The starting design is a 125-residue nanobody modelled against threonine synthase from an unclassified Streptomyces; the target sequence may represent one domain of the enzyme.

Target sequence: MDREDRIAEREQYGSLGTEVVCRVCGFHGGTYWHEGKPTELRCTCCGAESGIDDLAIPGDWHSVEDIRALRGYWAVQGGLWRLPEARPRDWDILKQFGNLPAEWR

Starting nanobody: QVQLVESGGGLVQAGGSLRLACIASGRTSSPFATAWFRQAPGKEREFVAAIRWVNGRTYYGESVKGRFTISRDNAKNTVYLQMNRLKPEDTAVYFCAAETFIPGRLDREEDYDFWGQGTQVTVSS

This is the structural model for those sequences.
Amino acid sequence: MDREDRIAEREQYGSLGTEVVCRVCGFHGGTYWHEGKPTELRCTCCGAESGIDDLAIPGDWHSVEDIRALRGYWAVQGGLWRLPEARPRDWDILKQFGNLPAEWR
Amino acid sequence: QVQLVESGGGLVQAGGSLRLACIASGRTSSPFATAWFRQAPGKEREFVAAIRWVNGRTYYGESVKGRFTISRDNAKNTVYLQMNRLKPEDTAVYFCAAETFIPGRLDREEDYDFWGQGTQVTVSS
């Protein structure tokens, strides 16, 4: 199953709400998902792109595993910002992880 | 800084095989993705294949799917491109590239931070 097929399948089974928190790093950087569809926004913090790096079905443990691996890899590399200009002055990576909804943790 | 060196290029008959290697040196951190691109004379650079280091997932351009395989050897800090059933149309300079942030799409050459100098692959009739 290629990437386009995976996106279509997940849109069928994914959330119908609006997501403003990056599923990977927890940053409130804009709208990442709207009405179950990715917006293609690339996170200014960790670099994850909506619809590509964050594909998962809520509640499906196997599909969320890829997101957790990316988060861990990014954190181990130092949690560096893709666009440092967007980093809040009082930024704290642990506070940011606290933004993650339970289904993406 | 990461430095990338390609090897394994050369002349091969149509239908033959070659194995390219991309060896990374320099900084200790692994990249998030390593990719191969190619450029034939007079043509724009074309995405060939990529691998994500975190989980080993692989991605291929349509023209090479089923014939080329990208793989990695973490211990040697090396990425390979196995090229089978080569065609004259595969003749090009092959470049490896690396990306150091979560990559998004893997087929956008402008997203890769580091590039090798390229290795020539020539496929004769």
């Amino acid at each position: 199953m290629d990437r386009e097929d995976r996106i279509a399948e997940r849109e069928q089974y994914g959330s119908l709400g609006t997501e403003v928190v990056c599923r990977v790093c927890g940053f409130h950087g804009g709208t990442y998902w709207h009405e179950g569809k990715p917006t293609e926004l690339r996170c200014t913090c960790c670099g994850a792109e909506s619809g590509i790096d964050d594909l998962a079905i809520p509640g499906d443990w196997h599909s969320v595993e890829d997101i957790r691996a990316l988060r861990g890899y990014w954190a181990v590399q130092g949690g560096l910002w893709r666009l440092p200009e967007a980093r809040p002055r009082d930024w704290d990576i642990l506070k940011q992880f606290g933004n993650l909804p339970a289904e993406w943790r | 800084q990461v430095q990338l060196v390609e090897s394994g290029g050369g002349l091969v008959q149509a239908g033959g095989s070659l194995r390219l290697a991309c060896i990374a040196s320099g900084r200790t951190s692994s990249p998030f993705a390593t990719a191969w691109f190619r450029q034939a004379p007079g043509k724009e650079r074309e995405f060939v294949a990529a691998i994500r280091w975190v989980n080993g997932r692989t991605y291929y351009g349509e023209s090479v799917k089923g014939r080329f395989t990208i793989s990695r050897d973490n211990a040697k800090n090396t990425v390979y491109l196995q090229m089978n059933r080569l065609k004259p149309e595969d003749t090009a300079v092959y470049f490896c590239a690396a990306e150091t942030f979560i990559p998004g799409r893997l087929d956008r050459e402008e997203d890769y931070d580091f590039w090798g100098q390229g290795t020539q692959v020539t496929v004769s009739s």

Residues are numbered sequentially along each chain, not by an antibody scheme. All structures and binding outcomes here are computed predictions, not experimental measurements.

CDR1 and CDR2 of the nanobody lie against a helical surface of the target, with Phe32 on target Tyr73, Trp74 and Gln77, and Val54 on target Ala69 and Tyr73. Nanobody Arg52 and Arg57 form salt bridges with target Asp53 and Asp66, respectively. CDR3 mainly engages loops, through nonpolar contacts from Phe101 and Ile102 and backbone hydrogen bonds from Ile102, Gly104 and Arg105. Its Glu99 and Asp111 pair with target Arg42, and its Arg108 with target Glu49. Each nanobody mutant is compared with the parent sequence, meaning the best design up to that point.

F101M replaces a CDR3 phenylalanine that rests against target Leu80, Trp81 and Arg82. The mutant ranks higher and becomes the parent sequence. Methionine keeps the same partners, so the contacts alone do not explain the gain, although a flexible nonpolar chain may fit this loop more closely than a rigid ring.

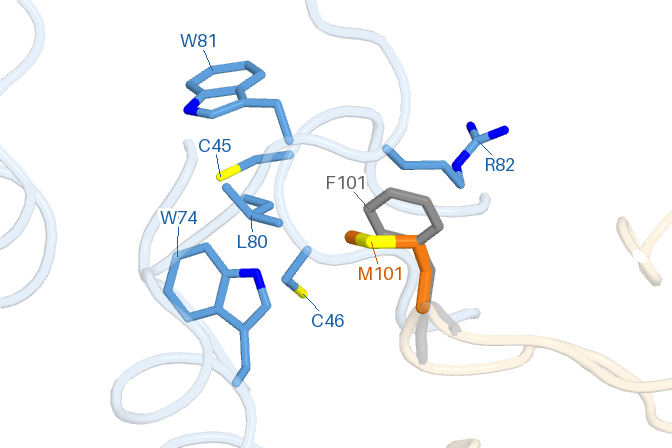
F101M beside target Leu80, Trp81 and Arg82, with the old side chain gray, the new one orange and target residues blue. The close-ups each come from a single predicted structure, whose polar contacts are dashed; some don't hold up in repeat predictions, and the text doesn't count them.

I102T/P103V/G104F alters the middle of CDR3. Ile102 makes a backbone hydrogen bond to target Arg42 and contacts Cys46, Gly47, Ala48 and Trp74, while Pro103 and Gly104 only graze the target near Arg42 and Gly47. The calculation strongly disfavors this mutant and finds no reliable binding position. Lost nonpolar surface, added bulk or a reshaped loop could each be responsible.

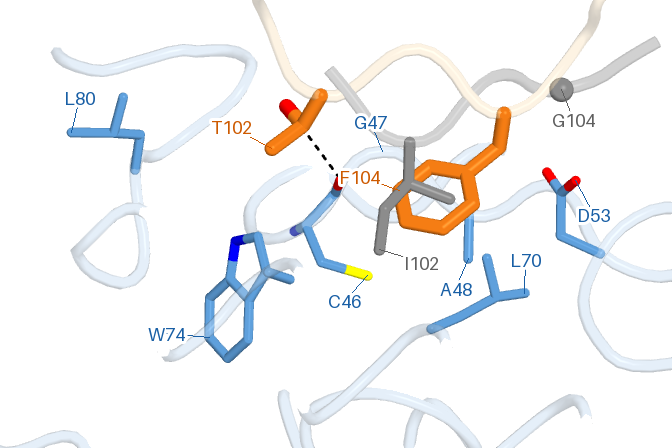
I102T and G104F among target Cys46, Gly47, Ala48, Asp53 and Trp74.

G104S changes only the glycine, which skims target Arg42, Gly47, Glu49 and Ile52. By the model, the mutant is far less likely to bind, and its placement is uncertain. Since even serine is poorly tolerated, the site probably lacks room for a side chain or requires backbone angles most accessible to glycine.

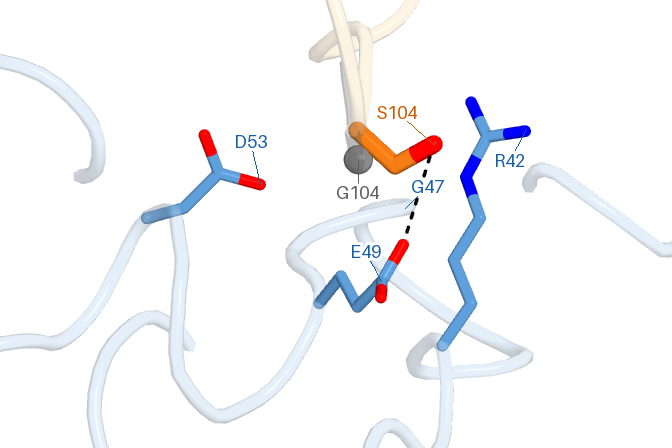
G104S with target Arg42, Gly47, Glu49 and Asp53.

P31A removes a CDR1 proline that has no consistent target contact in the parent sequence. This mutant ranks lower. Alanine makes only a glancing contact with target Tyr73, and the interface offers no clear reason for the decline.

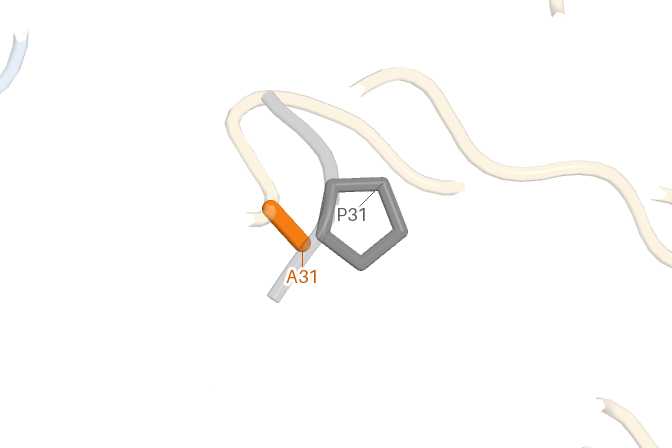
P31A, with no target residue near enough to be drawn.

D111F exchanges the aspartate paired with target Arg42 for an aromatic residue. The substitution is expected to reduce affinity. Phenylalanine only brushes Arg42, and nanobody Arg108 also loses its salt bridge to target Glu49. New contacts from nanobody Ser29 and Ser30 to target Gln77 apparently do not compensate for the lost charge pairing.

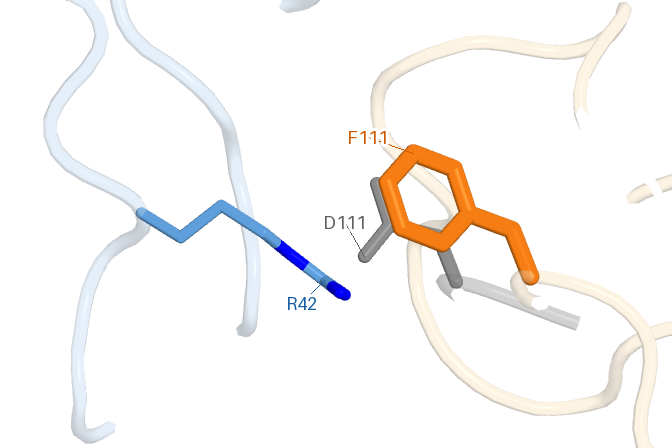
D111F opposite target Arg42.

M101G/R108N removes the methionine lying on target Leu80, Trp81 and Arg82, along with the arginine that pairs with target Glu49 close to the like-charged Arg42. The mutant ranks far lower and cannot be docked with confidence. Giving up both a nonpolar anchor and a salt bridge is a plausible cause, but their shares cannot be separated.

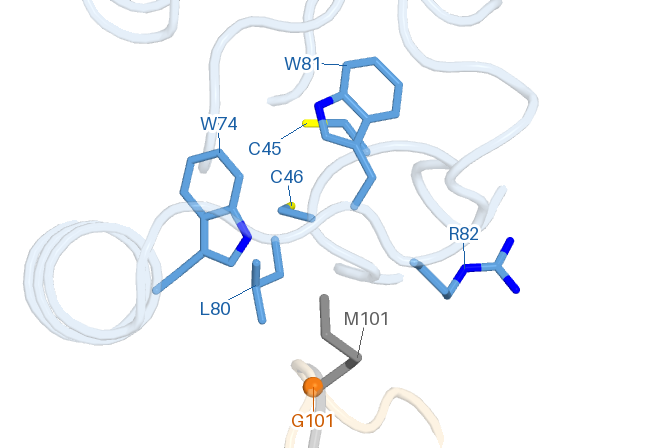
M101G near target Cys46, Leu80, Trp81 and Arg82.

V54I/I102L/G104W enlarges the valine that meets target Ala69 and Leu70, reshapes the isoleucine on target Cys46 to Ala48 and Trp74, and replaces the lightly contacting glycine. The combination is strongly disfavored by the calculation, with no dependable complex. Given the G104S result, tryptophan at 104 could suffice to explain this, so little can be inferred about the other substitutions.

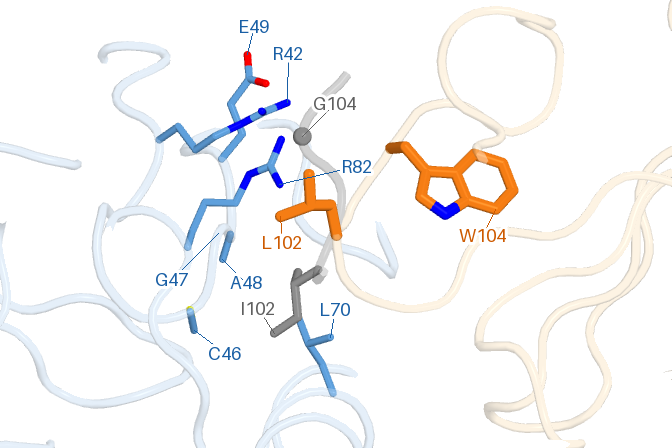
I102L and G104W with target Arg42, Cys46, Gly47, Ala48 and Glu49.

In S30I/E99V/P103V, the original serine forms a backbone hydrogen bond to target Tyr73, the glutamate has only slight contact with target Arg42, and the proline grazes Arg42 and Gly47. The ranking is essentially unchanged, and the parent sequence is retained. Ile30 keeps the hydrogen bond, Val99 has no regular partner and Val103 remains peripheral. Elsewhere, new backbone bonds to target Tyr73 may offset lost contacts with Cys46, Leu70 and Trp74.

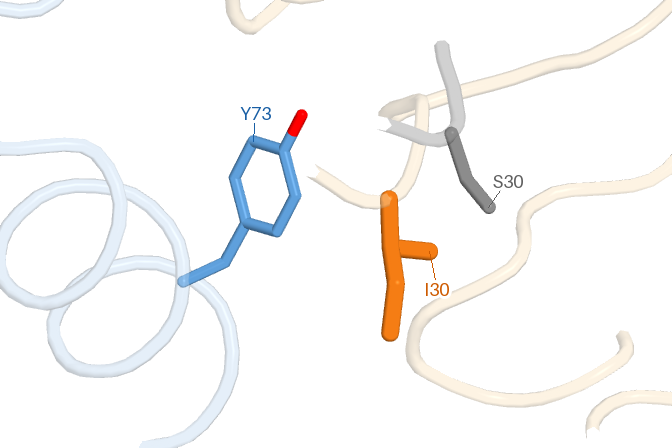
S30I next to target Tyr73.

S30H/W53L/N55L changes the same serine and two CDR2 residues: Trp53, which leans on target Tyr73, and Asn55, which hydrogen-bonds to target Asp66. These substitutions are expected to enhance affinity and are all carried forward. The backbone bond from His30 now goes to target Gln77, Leu53 makes no lasting contact, and Leu55 lies against target Asp53, Asp66 and Leu70. The broader contact at 55 may help, though no substitution can be credited individually.

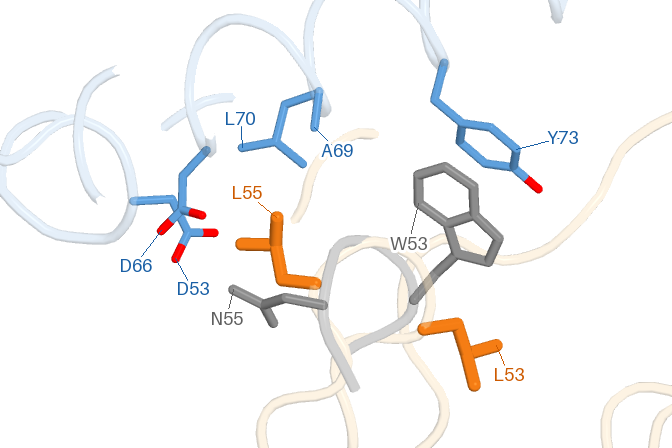
N55L and W53L facing target Asp53, Asp66, Ala69, Leu70 and Tyr73.

F32L shortens the CDR1 side chain that spans target Leu70, Tyr73 and Trp74. By the model, this mutant is much less likely to bind. Leucine retains only Tyr73, and nanobody Leu55 loses its hold on target Asp53 and Leu70, although CDR3 gains contact with that aspartate. A flat aromatic ring appears better able to cover this hydrophobic helical face.

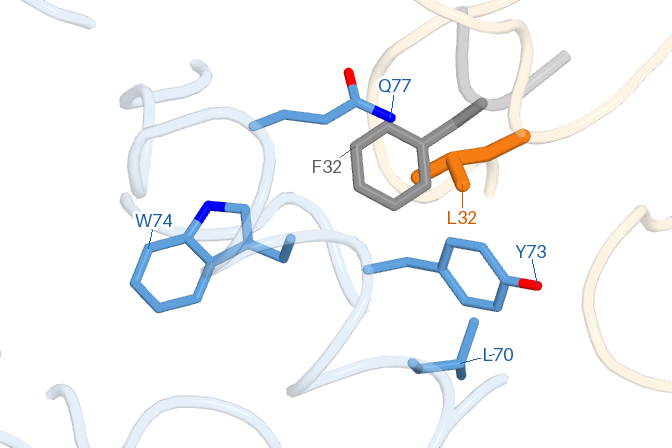
F32L against target Leu70, Tyr73, Trp74 and Gln77.

P103F introduces a large ring where proline lightly contacts target Arg42, Gly47, Glu49 and Asp53. The mutant ranks far lower, and its binding position is unresolved. Because valine was accommodated here in S30I/E99V/P103V, excess bulk is a likelier cause than the loss of proline itself.

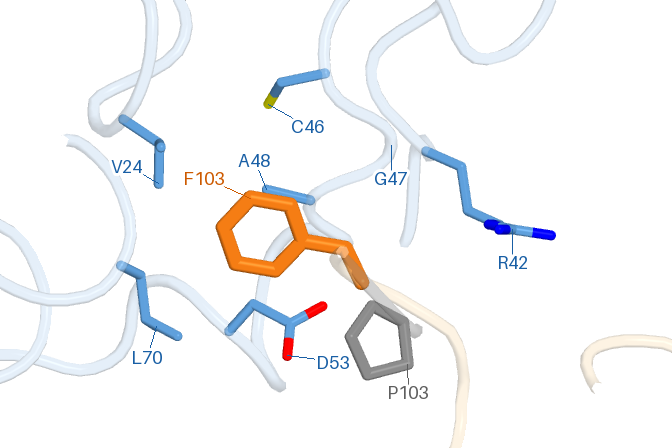
P103F amid target Val24, Arg42, Gly47 and Asp53.

P31A/L55P replaces Pro31, now just within reach of target Tyr73, and Leu55, which contacts target Asp53, Asp66 and Leu70. The calculation favors the pair, and it becomes the parent sequence. Ala31 has no stable contact and Pro55 only skims Asp66. Nanobody Leu53, Val54 and Ile102 gain contacts with target Tyr73, Asp66 and Asp53, respectively, while the salt bridge from nanobody Arg57 is lost. P31A alone ranked lower in an earlier background, which suggests, without proving, that Pro55 helps by shaping CDR2.

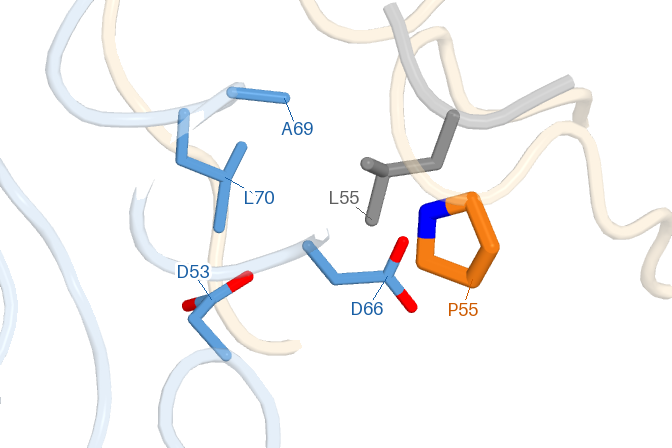
L55P near target Asp53, Asp66, Ala69 and Leu70.

L53I/I102W changes the leucine on target Tyr73 and the isoleucine that hydrogen-bonds through its backbone to target Arg42 and Cys46 while nestling against Cys46 to Ala48, Asp53 and Leu70. A large reduction in affinity is expected, and no credible complex emerges. Tryptophan may be too large for so enclosed a site, although its effect is not isolated.

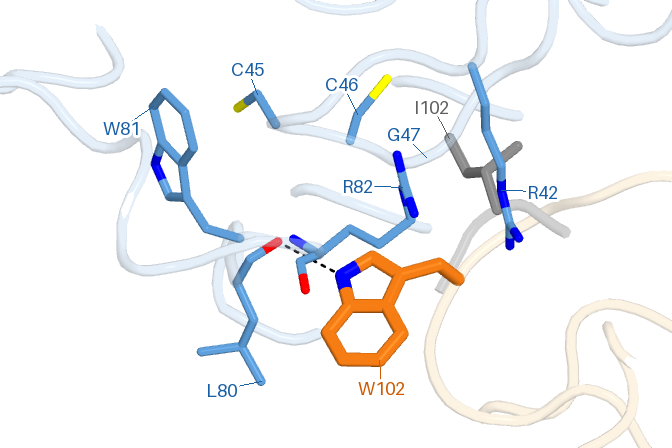
I102W with target Arg42, Cys46, Gly47, Leu80 and Trp81.

R108Y removes the charge that pairs with target Glu49 but also sits near target Arg42. By the model, the mutant is less likely to bind. Tyrosine finds no persistent partner, suggesting that the salt bridge is worth more than relief from the neighboring positive charge.

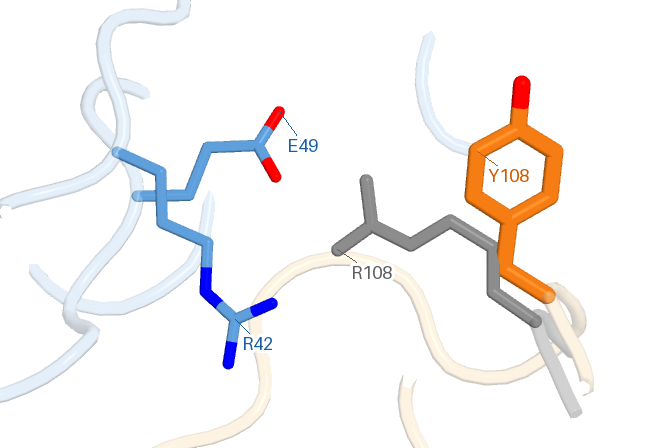
R108Y alongside target Arg42 and Glu49.

P55H substitutes the CDR2 proline, whose only contact is a faint one with target Asp66. The mutant ranks far lower. Histidine contacts Asp66 more fully, and the salt bridge from nanobody Arg57 to that residue returns. The contacts therefore do not account for the result, which may reflect the loss of proline's backbone constraint.

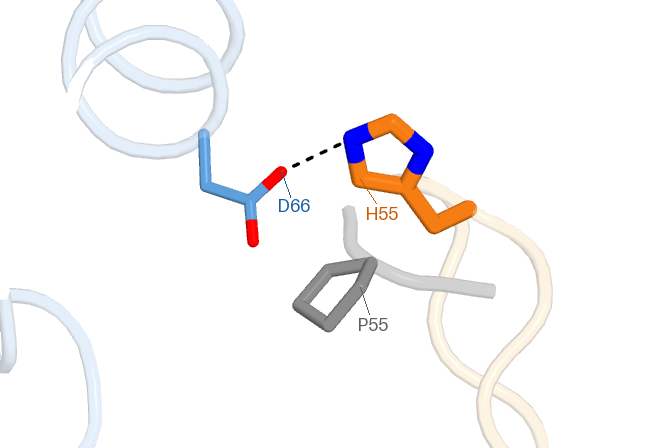
P55H beside target Asp66.

P55M places a flexible nonpolar chain at the same site by target Asp66. The calculation strongly disfavors it. Methionine hardly reaches Asp66, nanobody Val54 loses contact with it, and the backbone bond from nanobody His30 to target Gln77 disappears. Similar penalties for two dissimilar residues support a conformational role for Pro55.

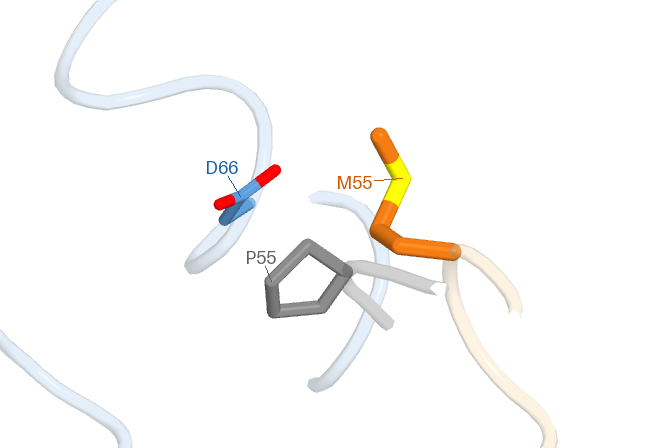
P55M beside target Asp66.

L53P/R105S/D111Q alters the leucine on target Tyr73, the arginine whose backbone bonds to target Glu49, and the aspartate paired with target Arg42. The mutant is predicted to be much less likely to bind. Pro53 still meets Tyr73, but Ser105 and Gln111 keep only marginal contacts. The lost hydrogen bond and salt bridge probably outweigh new CDR1 contacts with the target helix, consistent with D111F.

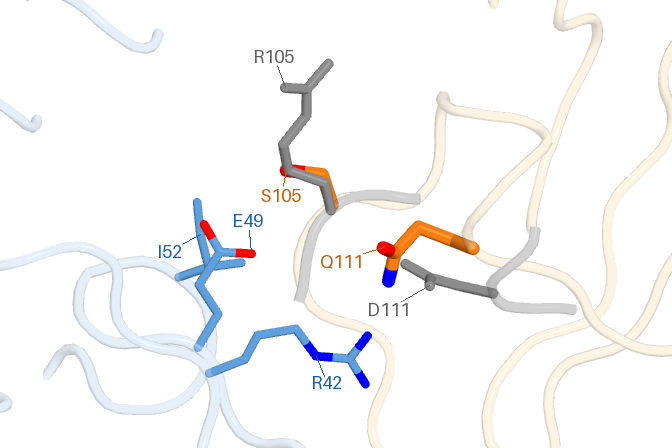
R105S and D111Q with target Arg42, Glu49 and Ile52.

R27F/F32I/L53I replaces an arginine at the fringe of target Gln77 and Leu80, the phenylalanine across target Leu70, Tyr73 and Trp74, and the leucine on Tyr73. This mutant ranks lower. Phe27 and Ile53 make no sustained contact, and Ile32 reaches only Tyr73. Several neighboring contacts shift as well, but the reduced coverage at 32 resembles that in F32L and may contribute.

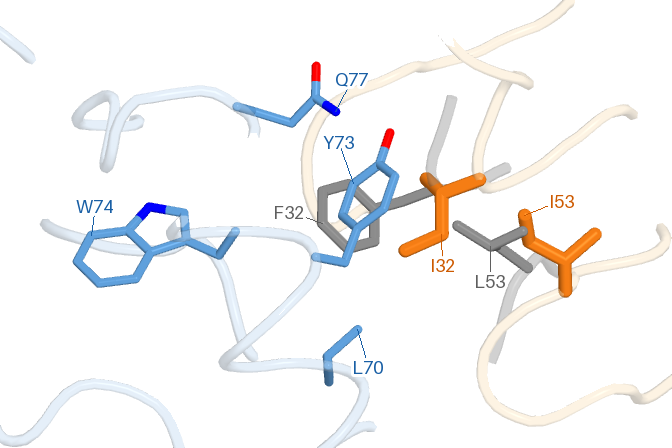
F32I and L53I along target Leu70, Tyr73, Trp74 and Gln77.

V54I adds one carbon to the valine touching target Asp66, Ala69, Leu70 and Tyr73. The substitution is expected to enhance affinity and is kept. Isoleucine retains Ala69, Leu70 and Tyr73, nanobody Pro55 settles against Asp66, and the backbone bond from nanobody His30 moves from target Gln77 to Tyr73. The larger side chain probably fills this nonpolar patch better, a benefit that the accompanying substitutions in V54I/I102L/G104W may have masked.

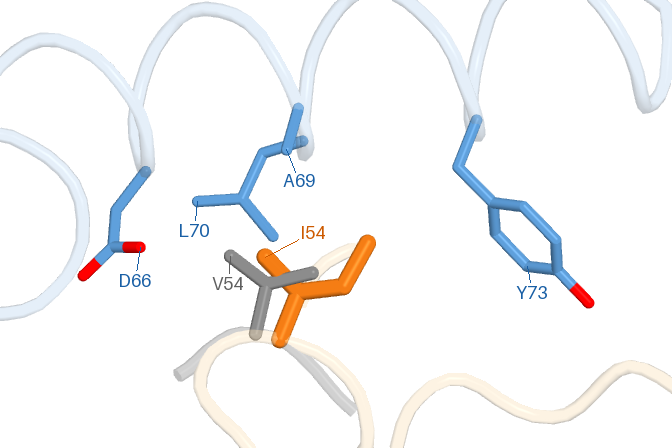
V54I against target Asp66, Ala69, Leu70 and Tyr73.

The best design overall carries S30H/P31A/W53L/V54I/N55P/F101M. It ranks far higher than the starting design, and its interface is predicted with confidence.

Final nanobody: QVQLVESGGGLVQAGGSLRLACIASGRTSHAFATAWFRQAPGKEREFVAAIRLIPGRTYYGESVKGRFTISRDNAKNTVYLQMNRLKPEDTAVYFCAAETMIPGRLDREEDYDFWGQGTQVTVSS

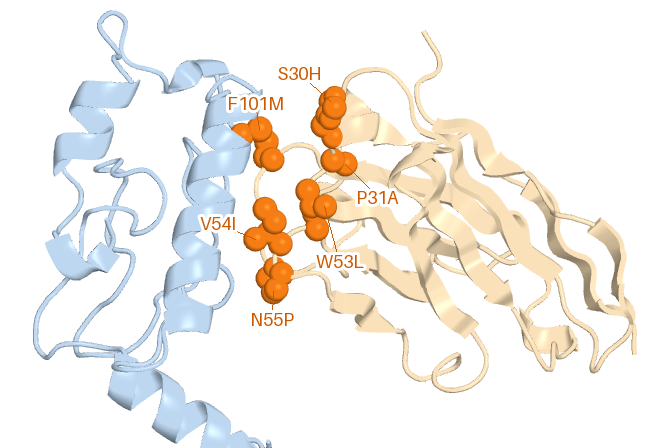
The final complex, with the target pale blue, the nanobody pale orange and side chains that differ from the start as orange spheres.

On the target's helical face, the predictions favor nonpolar coverage of Ala69, Leu70, Tyr73 and Trp74. The nanobody supplies this best with aromatic Phe32 and with isoleucine rather than valine at 54, supported by Leu53 and a backbone hydrogen bond from His30. Proline is preferred at nanobody position 55, apparently for loop shape, since histidine there ranks far lower despite making more contact.

On the target's loops, the predictions favor methionine over phenylalanine at nanobody position 101, against target Leu80, Trp81 and Arg82. They also support retaining nanobody Ile102 against target Cys46 to Ala48, although it was never varied alone, followed by a compact residue at 103 and glycine at 104. Complementary charges complete the modelled interface: nanobody Asp111 and Glu99 pair with target Arg42, Arg108 with target Glu49, and Arg52 with target Asp53. Of these, Asp111 and Arg108 have direct support from single substitutions, whereas Glu99 was replaced in a triple mutant without net cost. The calculation argues against a side chain at 104, a bulky ring at 103, an aliphatic replacement for Phe32, and exchanging the charges at 108 or 111 for uncharged aromatic residues.